Client: Which protein is the target here, and what design are we starting from?

Consultant: The target is a DUF6630 domain-containing protein from Nocardia, and the binder is a 91-residue helical minibinder. The structures are predicted, and each effect comes from comparing a prediction model's interface scores, not from a measurement.

Target sequence: MAIGELQRAALFEIVELWSPFVDESRSDLAAVLDDDDDQGPEGVLVDSLRGYCLTYCDWKSDPPEIRSYLERLPLCPPELTWEWYDWNDQGRWDPDDLRKFLWPLADRCLTLGVAVVGVYVDGDGFTLGFIGVDKLDRLLKLAATAEAKIYVHRTGAPLP

Starting binder sequence: GRMPGREFRELVRALARAFPDITNADPGAYRITMHYLRGIRKAGRDRAEVERLTRRVLDALNENPEFQAMPEEARREFLASLLRLAEEIAQ

This is the structural model for those sequences.
Amino acid sequence: MAIGELQRAALFEIVELWSPFVDESRSDLAAVLDDDDDQGPEGVLVDSLRGYCLTYCDWKSDPPEIRSYLERLPLCPPELTWEWYDWNDQGRWDPDDLRKFLWPLADRCLTLGVAVVGVYVDGDGFTLGFIGVDKLDRLLKLAATAEAKIYVHRTGAPLP
Amino acid sequence: GRMPGREFRELVRALARAFPDITNADPGAYRITMHYLRGIRKAGRDRAEVERLTRRVLDALNENPEFQAMPEEARREFLASLLRLAEEIAQ
């Protein structure tokens, strides 16, 4: 599917709004958009933001792994603590229960002024990242213009 | 011509899935790797450019503290897989 001019412009604005490494992310986005590849807007966005403000999680990722990935992101809130989660849970991790980790995490981040979001990926994995709540409305408007599915995590929100 | 984008993405995803402790847990190493592989795809059969990019990725990973903190065998396995993938992409 070809990405139109309005979608392209919105994608650059998303990168400029969200990435802590704007010049690098913008350059990566330009490179991905110039490929002879029919990748859609979500794929292009993930390719330009992964490693900057987004992490990728396999469907089998458990909470210790997800925490480890999130703590490496520059936008992870420095005030975020983890005592709310039972790290000594003896039960086997069930990937279908991601909401038991992601919803409380996202709710706590919201109290710190940070939203936990993800860009849709086709397949069994998912992406996660942080963005300031003050930027969230603009992010979602730009995502709609880009035709990119972006999910905001909080208690009650559907998982992607 | 250069490798089609779909084929490129499938190969890169396979590498990423094989080494999640690098590609998911070390954002710097992920970025270094992706810049390298995209450069290799663009370089194609330009052997001088492929060689230059390969020297650069090895230097960049050697300067990445998180990557250097990993066990030697894990680093060696990743580098071997990365270089084999780069040769496949460069055809």

Client: How does the starting design sit on the target?

Consultant: Mostly through helix 3 of the binder, with help from helices 1, 2 and 5. The target surface is rich in acids: D28, D34 to D38, and D47. Binder arginines answer them, with R2 and R41 forming salt bridges to D35 and R9 to D37. Binder N24, P27, Y30 and R31 work around the target's R50, G51, Y52 and Y56. At the edge, binder E66 pairs with target R72. This is the first template.

Client: Take R38Y first. R38 is on binder helix 3 and hydrogen-bonds to the backbone of target D47. What does tyrosine do there?

Consultant: The mutant comes out behind in the prediction, so the template stays. Y38 still hydrogen-bonds to D47 and lies against V32, but binder R41 loses its salt bridge with D36. A likely reason is that tyrosine brings no positive charge to an acidic surface.

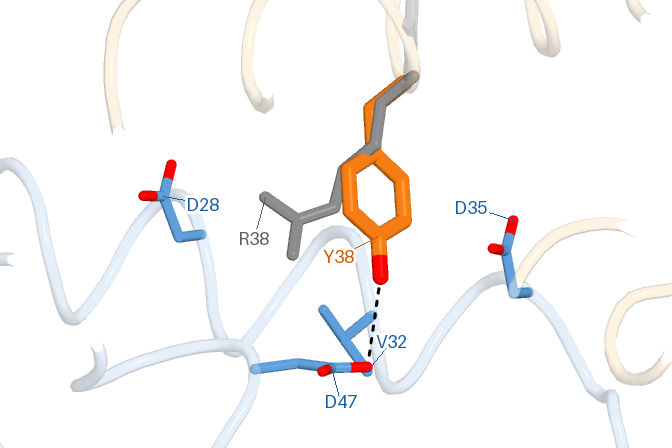
R38Y on the binder, with target residues D28, V32, D35 and D47; the old side chain is gray, the new one orange and the target blue. Each close-up shows one of several predicted models, with close polar atoms joined by dashes; some don't hold up in repeat predictions, and the text doesn't count them.

Client: And R38K, which keeps the positive charge at that position?

Consultant: It also scores below the template, which is unchanged. K38 has only marginal contact with D47, and the hydrogen bond is gone. Charge alone seems not to be enough here; arginine has more hydrogen-bonding capacity than lysine.

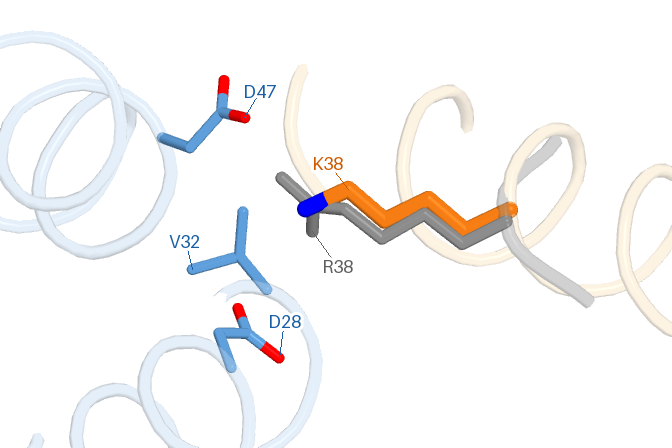
R38K on the binder, with target residues D28, V32 and D47.

Client: Next is R31Y, also on helix 3. R31 hydrogen-bonds to the backbone of target G51 and rests against G51 and Y52. Does an aromatic ring fit there?

Consultant: The prediction shows a large loss, and the template stands. The mutant has no reliably placed interface, so there are no new contacts to read, and the old ones don't explain the size of the drop.

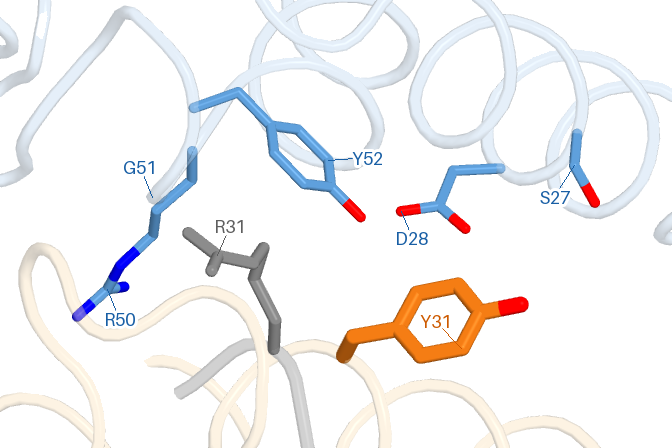
R31Y on the binder, with target residues S27, D28, R50, G51 and Y52.

Client: What about T23Q on helix 2? T23 has only slight contact with target R50.

Consultant: This mutant falls far below the template, which is kept. Q23 does gain a hydrogen bond to R50 and lies against it. Binder H35 also reaches D28 more closely, and R41 pairs with D37. But N24 loses its hydrogen bond to R50, R31 its contact with G51, and H35 its hydrogen bond to Y52. The longer glutamine probably disturbs neighbors that were already well placed.

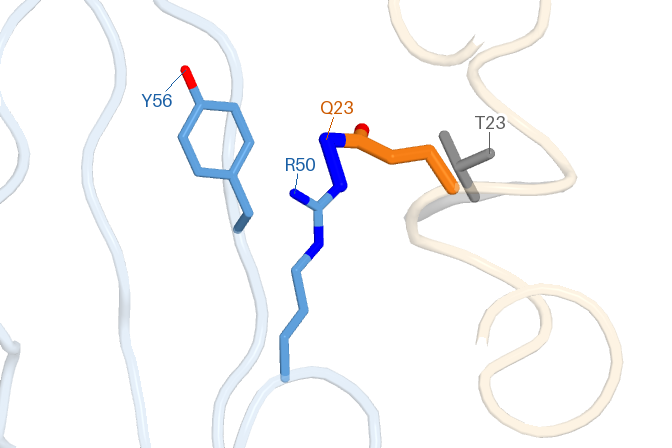
T23Q on the binder, with target residues R50 and Y56.

Client: Now three mutations together: R9W, R31E and E66N. R9 pairs with target D37 and contacts Q39, R31 holds G51 and Y52, and E66 pairs with R72.

Consultant: Together they give a large predicted loss, and the template remains. None of the three new side chains is placed with confidence. Swapping two arginines for a neutral and an acidic residue probably suits an acidic target poorly, but the mutant can't say which mutation matters most.

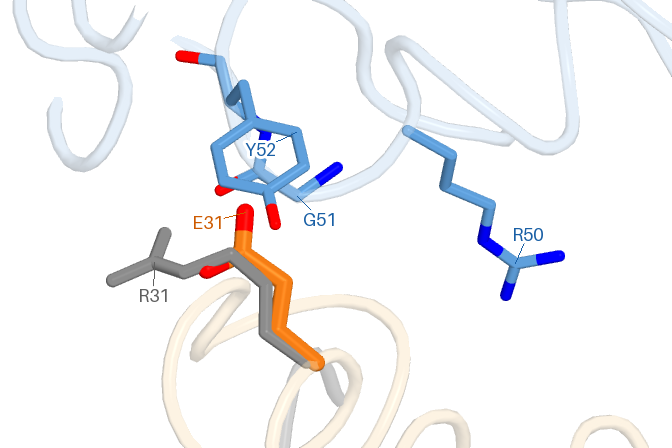
R31E laid onto the earlier design's pose, with target residues R50, G51 and Y52.

Client: Then M34K, in the middle of helix 3. M34 has no steady contact with the target.

Consultant: That one is a predicted gain, and K34 goes into the template. It forms a salt bridge with target D28 and hydrogen-bonds to the backbone of D47 and R50. Elsewhere, binder R6 now pairs with D38, while R13 pairs with D47 and hydrogen-bonds to Q39. The likely reason is simple: a positive charge replaces an idle nonpolar side chain beside acids.

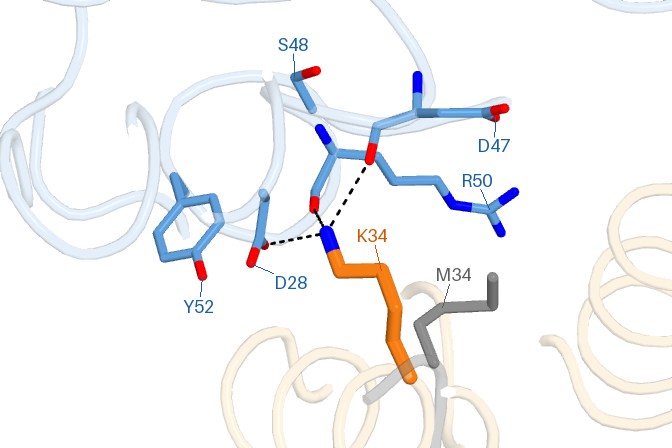
M34K on the binder, with target residues D28, D47, S48, R50 and Y52.

Client: On that new template, G5E, P27D and E66D are made together. The backbone of G5 hydrogen-bonds to target D36, P27 lies against G51 and R72, and E66 pairs with R72.

Consultant: The triple mutant comes out far behind, so the template keeps G5, P27 and E66. No dependable contacts remain to inspect. G5E places an acid near the target's D35 to D37, where repulsion is expected, though the loss can't be assigned to it alone.

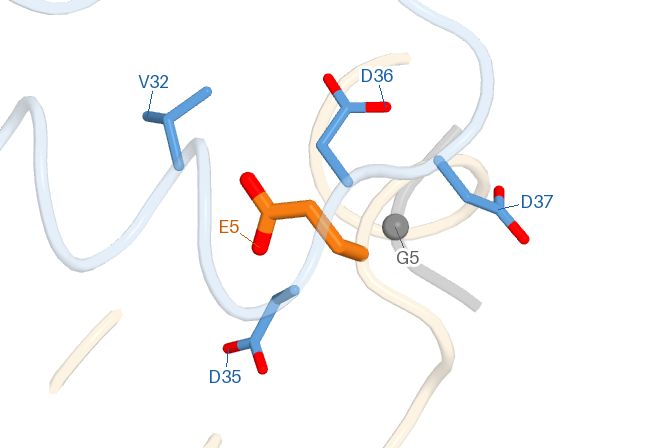
G5E on the binder, with target residues V32, D35, D36 and D37.

Client: Another set of three: A16Y, G28I and R31L. A16 on helix 1 only grazes target R50, G28 on helix 3 has no steady contact, and R31 is the residue at G51 and Y52 again.

Consultant: This mutant scores above the template, and all three mutations are carried forward. L31 still rests against G51 and Y52 without the old hydrogen bond. Y16 has no more contact than A16 had, and I28 has none that is steady. The backbone of T23 now hydrogen-bonds to R50, while N24 loses its bond to the backbone of Y56 and K34 its bond to the backbone of R50. Binder D21 also ends up near target E65, a pair of like charges. Leucine's nonpolar contact may help, but the three mutations aren't separated.

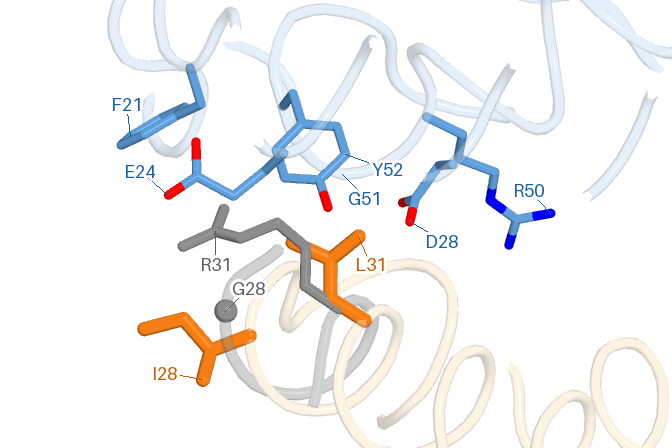
R31L and G28I on the binder, with target residues F21, E24, D28, R50, G51 and Y52.

Client: From there, R9H, A25V and P27E go in together. R9 now lies against target Q39, A25 against Y69, and P27 against G51 and R72.

Consultant: The prediction drops sharply, and the template is unchanged. None of the new residues has a trustworthy position. R9H probably weakens the positive charge facing the target's acids, but the share of each mutation is unknown.

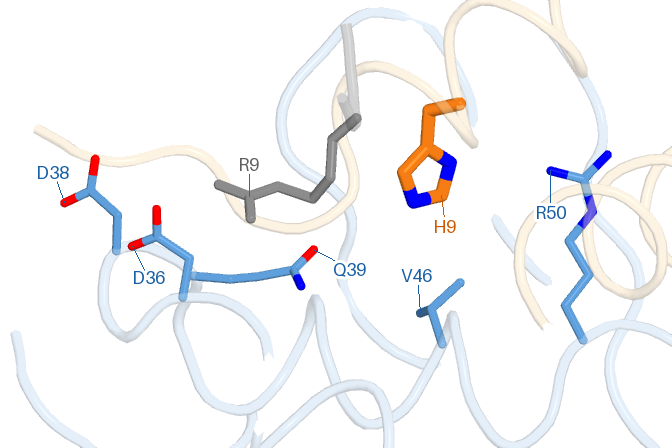
R9H laid onto the earlier design's pose, with target residues D36, D38, Q39, V46 and R50.

Client: Position 23 again, this time T23V. The contact there is a hydrogen bond from the binder's backbone to target R50.

Consultant: The mutant is level with the template, which stays as it is. V23 keeps the same backbone hydrogen bond. That fits a contact that doesn't depend on the side chain, and valine is close to threonine in size.

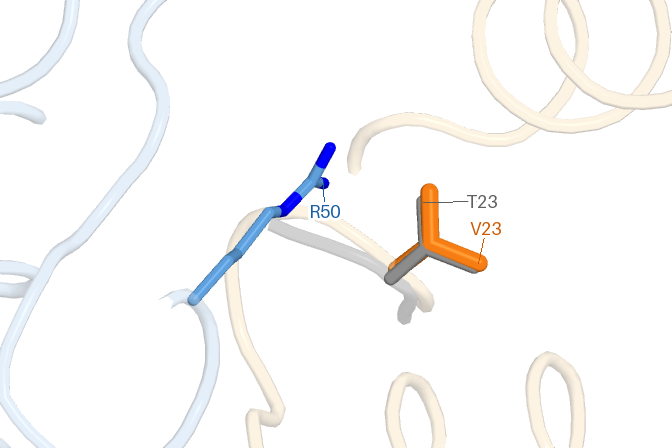
T23V on the binder, with target residue R50.

Client: Three mutations on helix 3: Y30Q, K34R and R41Y. Y30 lies against target R50, K34 pairs with D28 and D47, and R41 pairs with D35.

Consultant: The mutant comes out far behind in the prediction, and the template holds. The interface is no longer confidently modelled. R41Y removes a positive charge that was paired with D35, a plausible contributor, but nothing here isolates it from the other two.

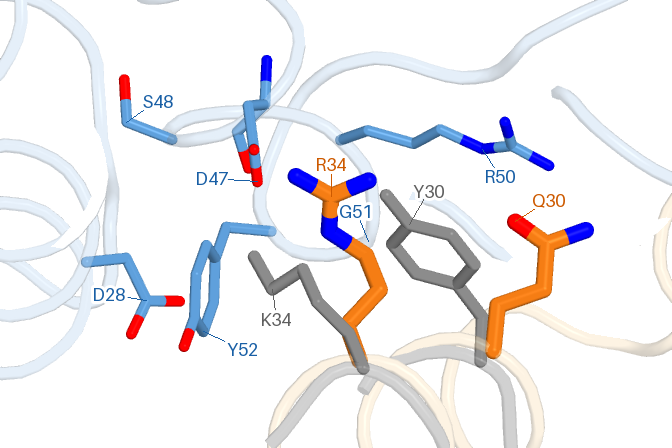
K34R and Y30Q laid onto the earlier design's pose, with target residues D28, D47, S48, R50, G51 and Y52.

Client: What about D21G? D21 is on helix 2, close to target E65, and both are negative.

Consultant: Removing that like charge still brings a large predicted loss, so D21 stays in the template. The contacts don't explain it. Glycine is flexible and tends to loosen helices, so the cost may lie within the binder itself.

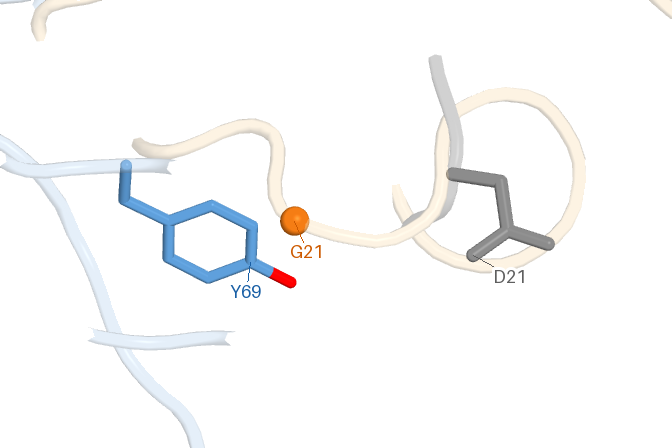
D21G laid onto the earlier design's pose, with target residue Y69.

Client: Then L31M, one nonpolar residue for another. L31 rests against target G51 and Y52.

Consultant: It scores far below the template, which keeps leucine. M31 still touches Y52 but no longer G51, even though N24 regains its hydrogen bond to the backbone of Y56. Methionine's more flexible chain may fill this spot less well, though one lost contact hardly accounts for so large a drop.

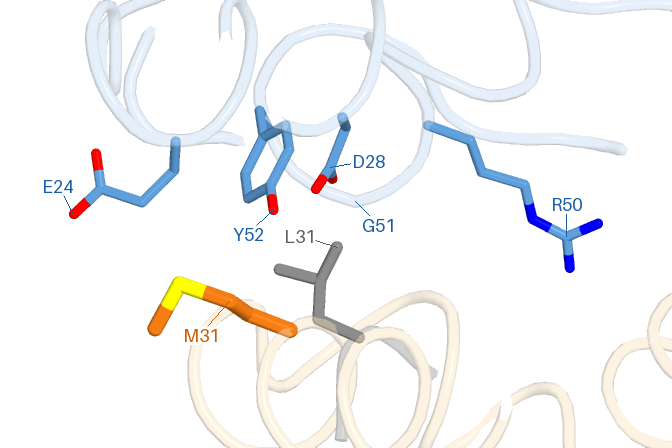
L31M on the binder, with target residues E24, D28, R50, G51 and Y52.

Client: Next, R2L, D26E and K34R together. R2 now makes only slight contact with target D34, D26 pairs with R72, and K34 pairs with D28 and D47.

Consultant: Again the loss is large, and the template is kept. The mutant's contacts can't be read with any confidence. D26E and K34R both preserve charge, so charge alone doesn't explain the result, and the three effects remain tangled.

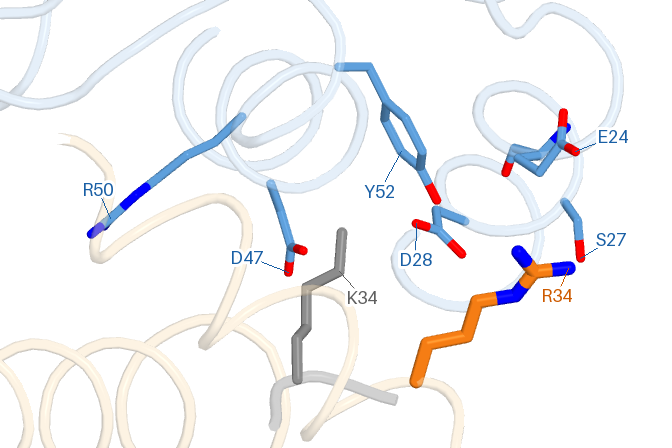
K34R laid onto the earlier design's pose, with target residues E24, S27, D28, D47, R50 and Y52.

Client: E66W is a single mutation on helix 5. E66 pairs with target R72 and lies against it.

Consultant: There is next to no change in the prediction, and the template keeps E66. W66 gives up the salt bridge but still lies against R72. An aromatic ring can sit well against an arginine, which may make up for the lost charge pair.

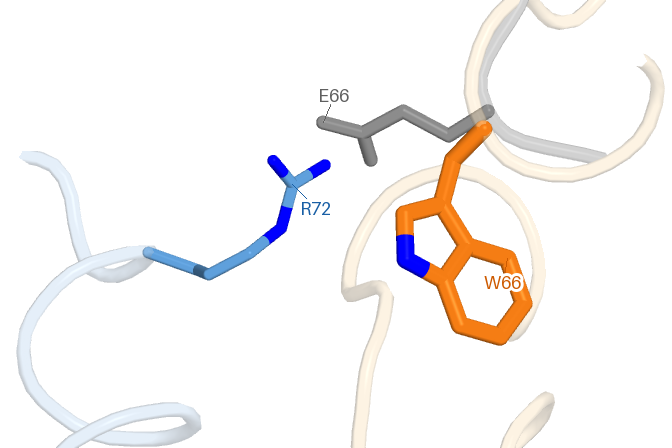
E66W on the binder, with target residue R72.

Client: And N24V on helix 2? N24 hydrogen-bonds to target R50 and lies against Y69.

Consultant: The mutant falls far below the template, so N24 remains. No reliable new contacts are modelled. Valine's side chain can't hydrogen-bond, so the link to R50 is probably missed.

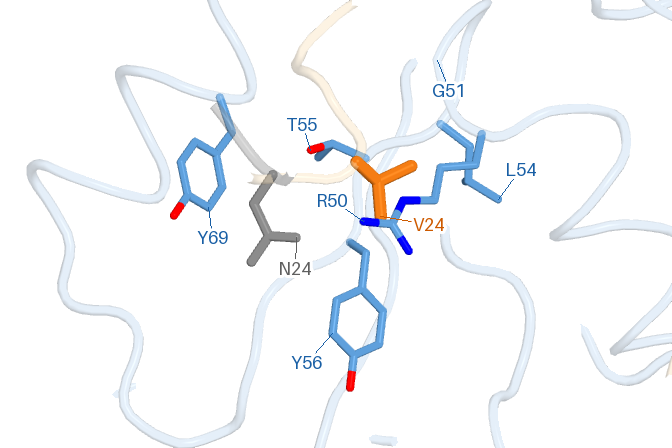
N24V laid onto the earlier design's pose, with target residues R50, G51, L54, T55, Y56 and Y69.

Client: Which design is the overall best, then?

Consultant: The last template, which is the starting design plus M34K, A16Y, G28I and R31L. It ranks far above the start in the prediction, with a confidently modelled interface. Whether it really binds is unknown.

Final binder sequence: GRMPGREFRELVRALYRAFPDITNADPIAYLITKHYLRGIRKAGRDRAEVERLTRRVLDALNENPEFQAMPEEARREFLASLLRLAEEIAQ

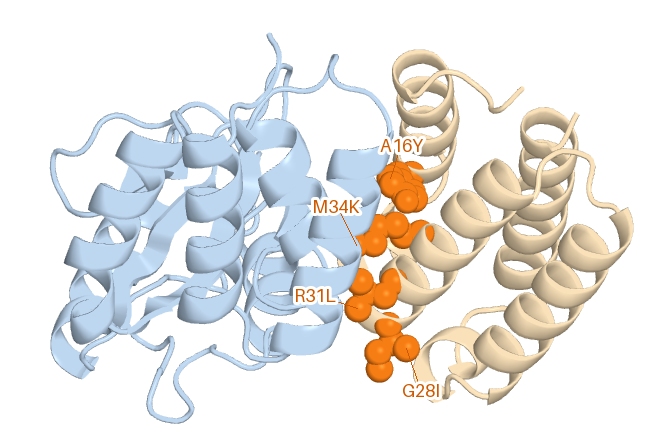
The whole final complex, with the target pale blue, the binder pale orange, and the side chains that differ from the start as orange spheres.

Client: What does this target want from a binder?

Consultant: The predictions favor positive charge on helix 3, facing the target's acids. Lysine at 34 has the clearest support, pairing with D28 and D47. Arginine suits 38, where both tyrosine and lysine come out behind. R41 pairs with D35, but its only replacement was tested in a group.

Around target R50 to Y52, they favor a compact nonpolar residue at 31. Leucine arrived with two other mutations, yet methionine in its place loses heavily, as does tyrosine in place of the original arginine. Next door, N24 appears to need its hydrogen-bonding side chain. Position 23 tolerates threonine or valine, but not the longer glutamine.

Near target R72, position 66 accepts glutamate or tryptophan. P27 is best left alone for now, since both groups that made it acidic fail, though neither isolates it.

The things to avoid are new acids facing D34 to D38, glycine at 21, and bulky polar swaps beside contacts that already work. Mutations at R9, Y30 and D26 were only tried in losing groups, so those positions need single mutants before anyone draws a firm rule.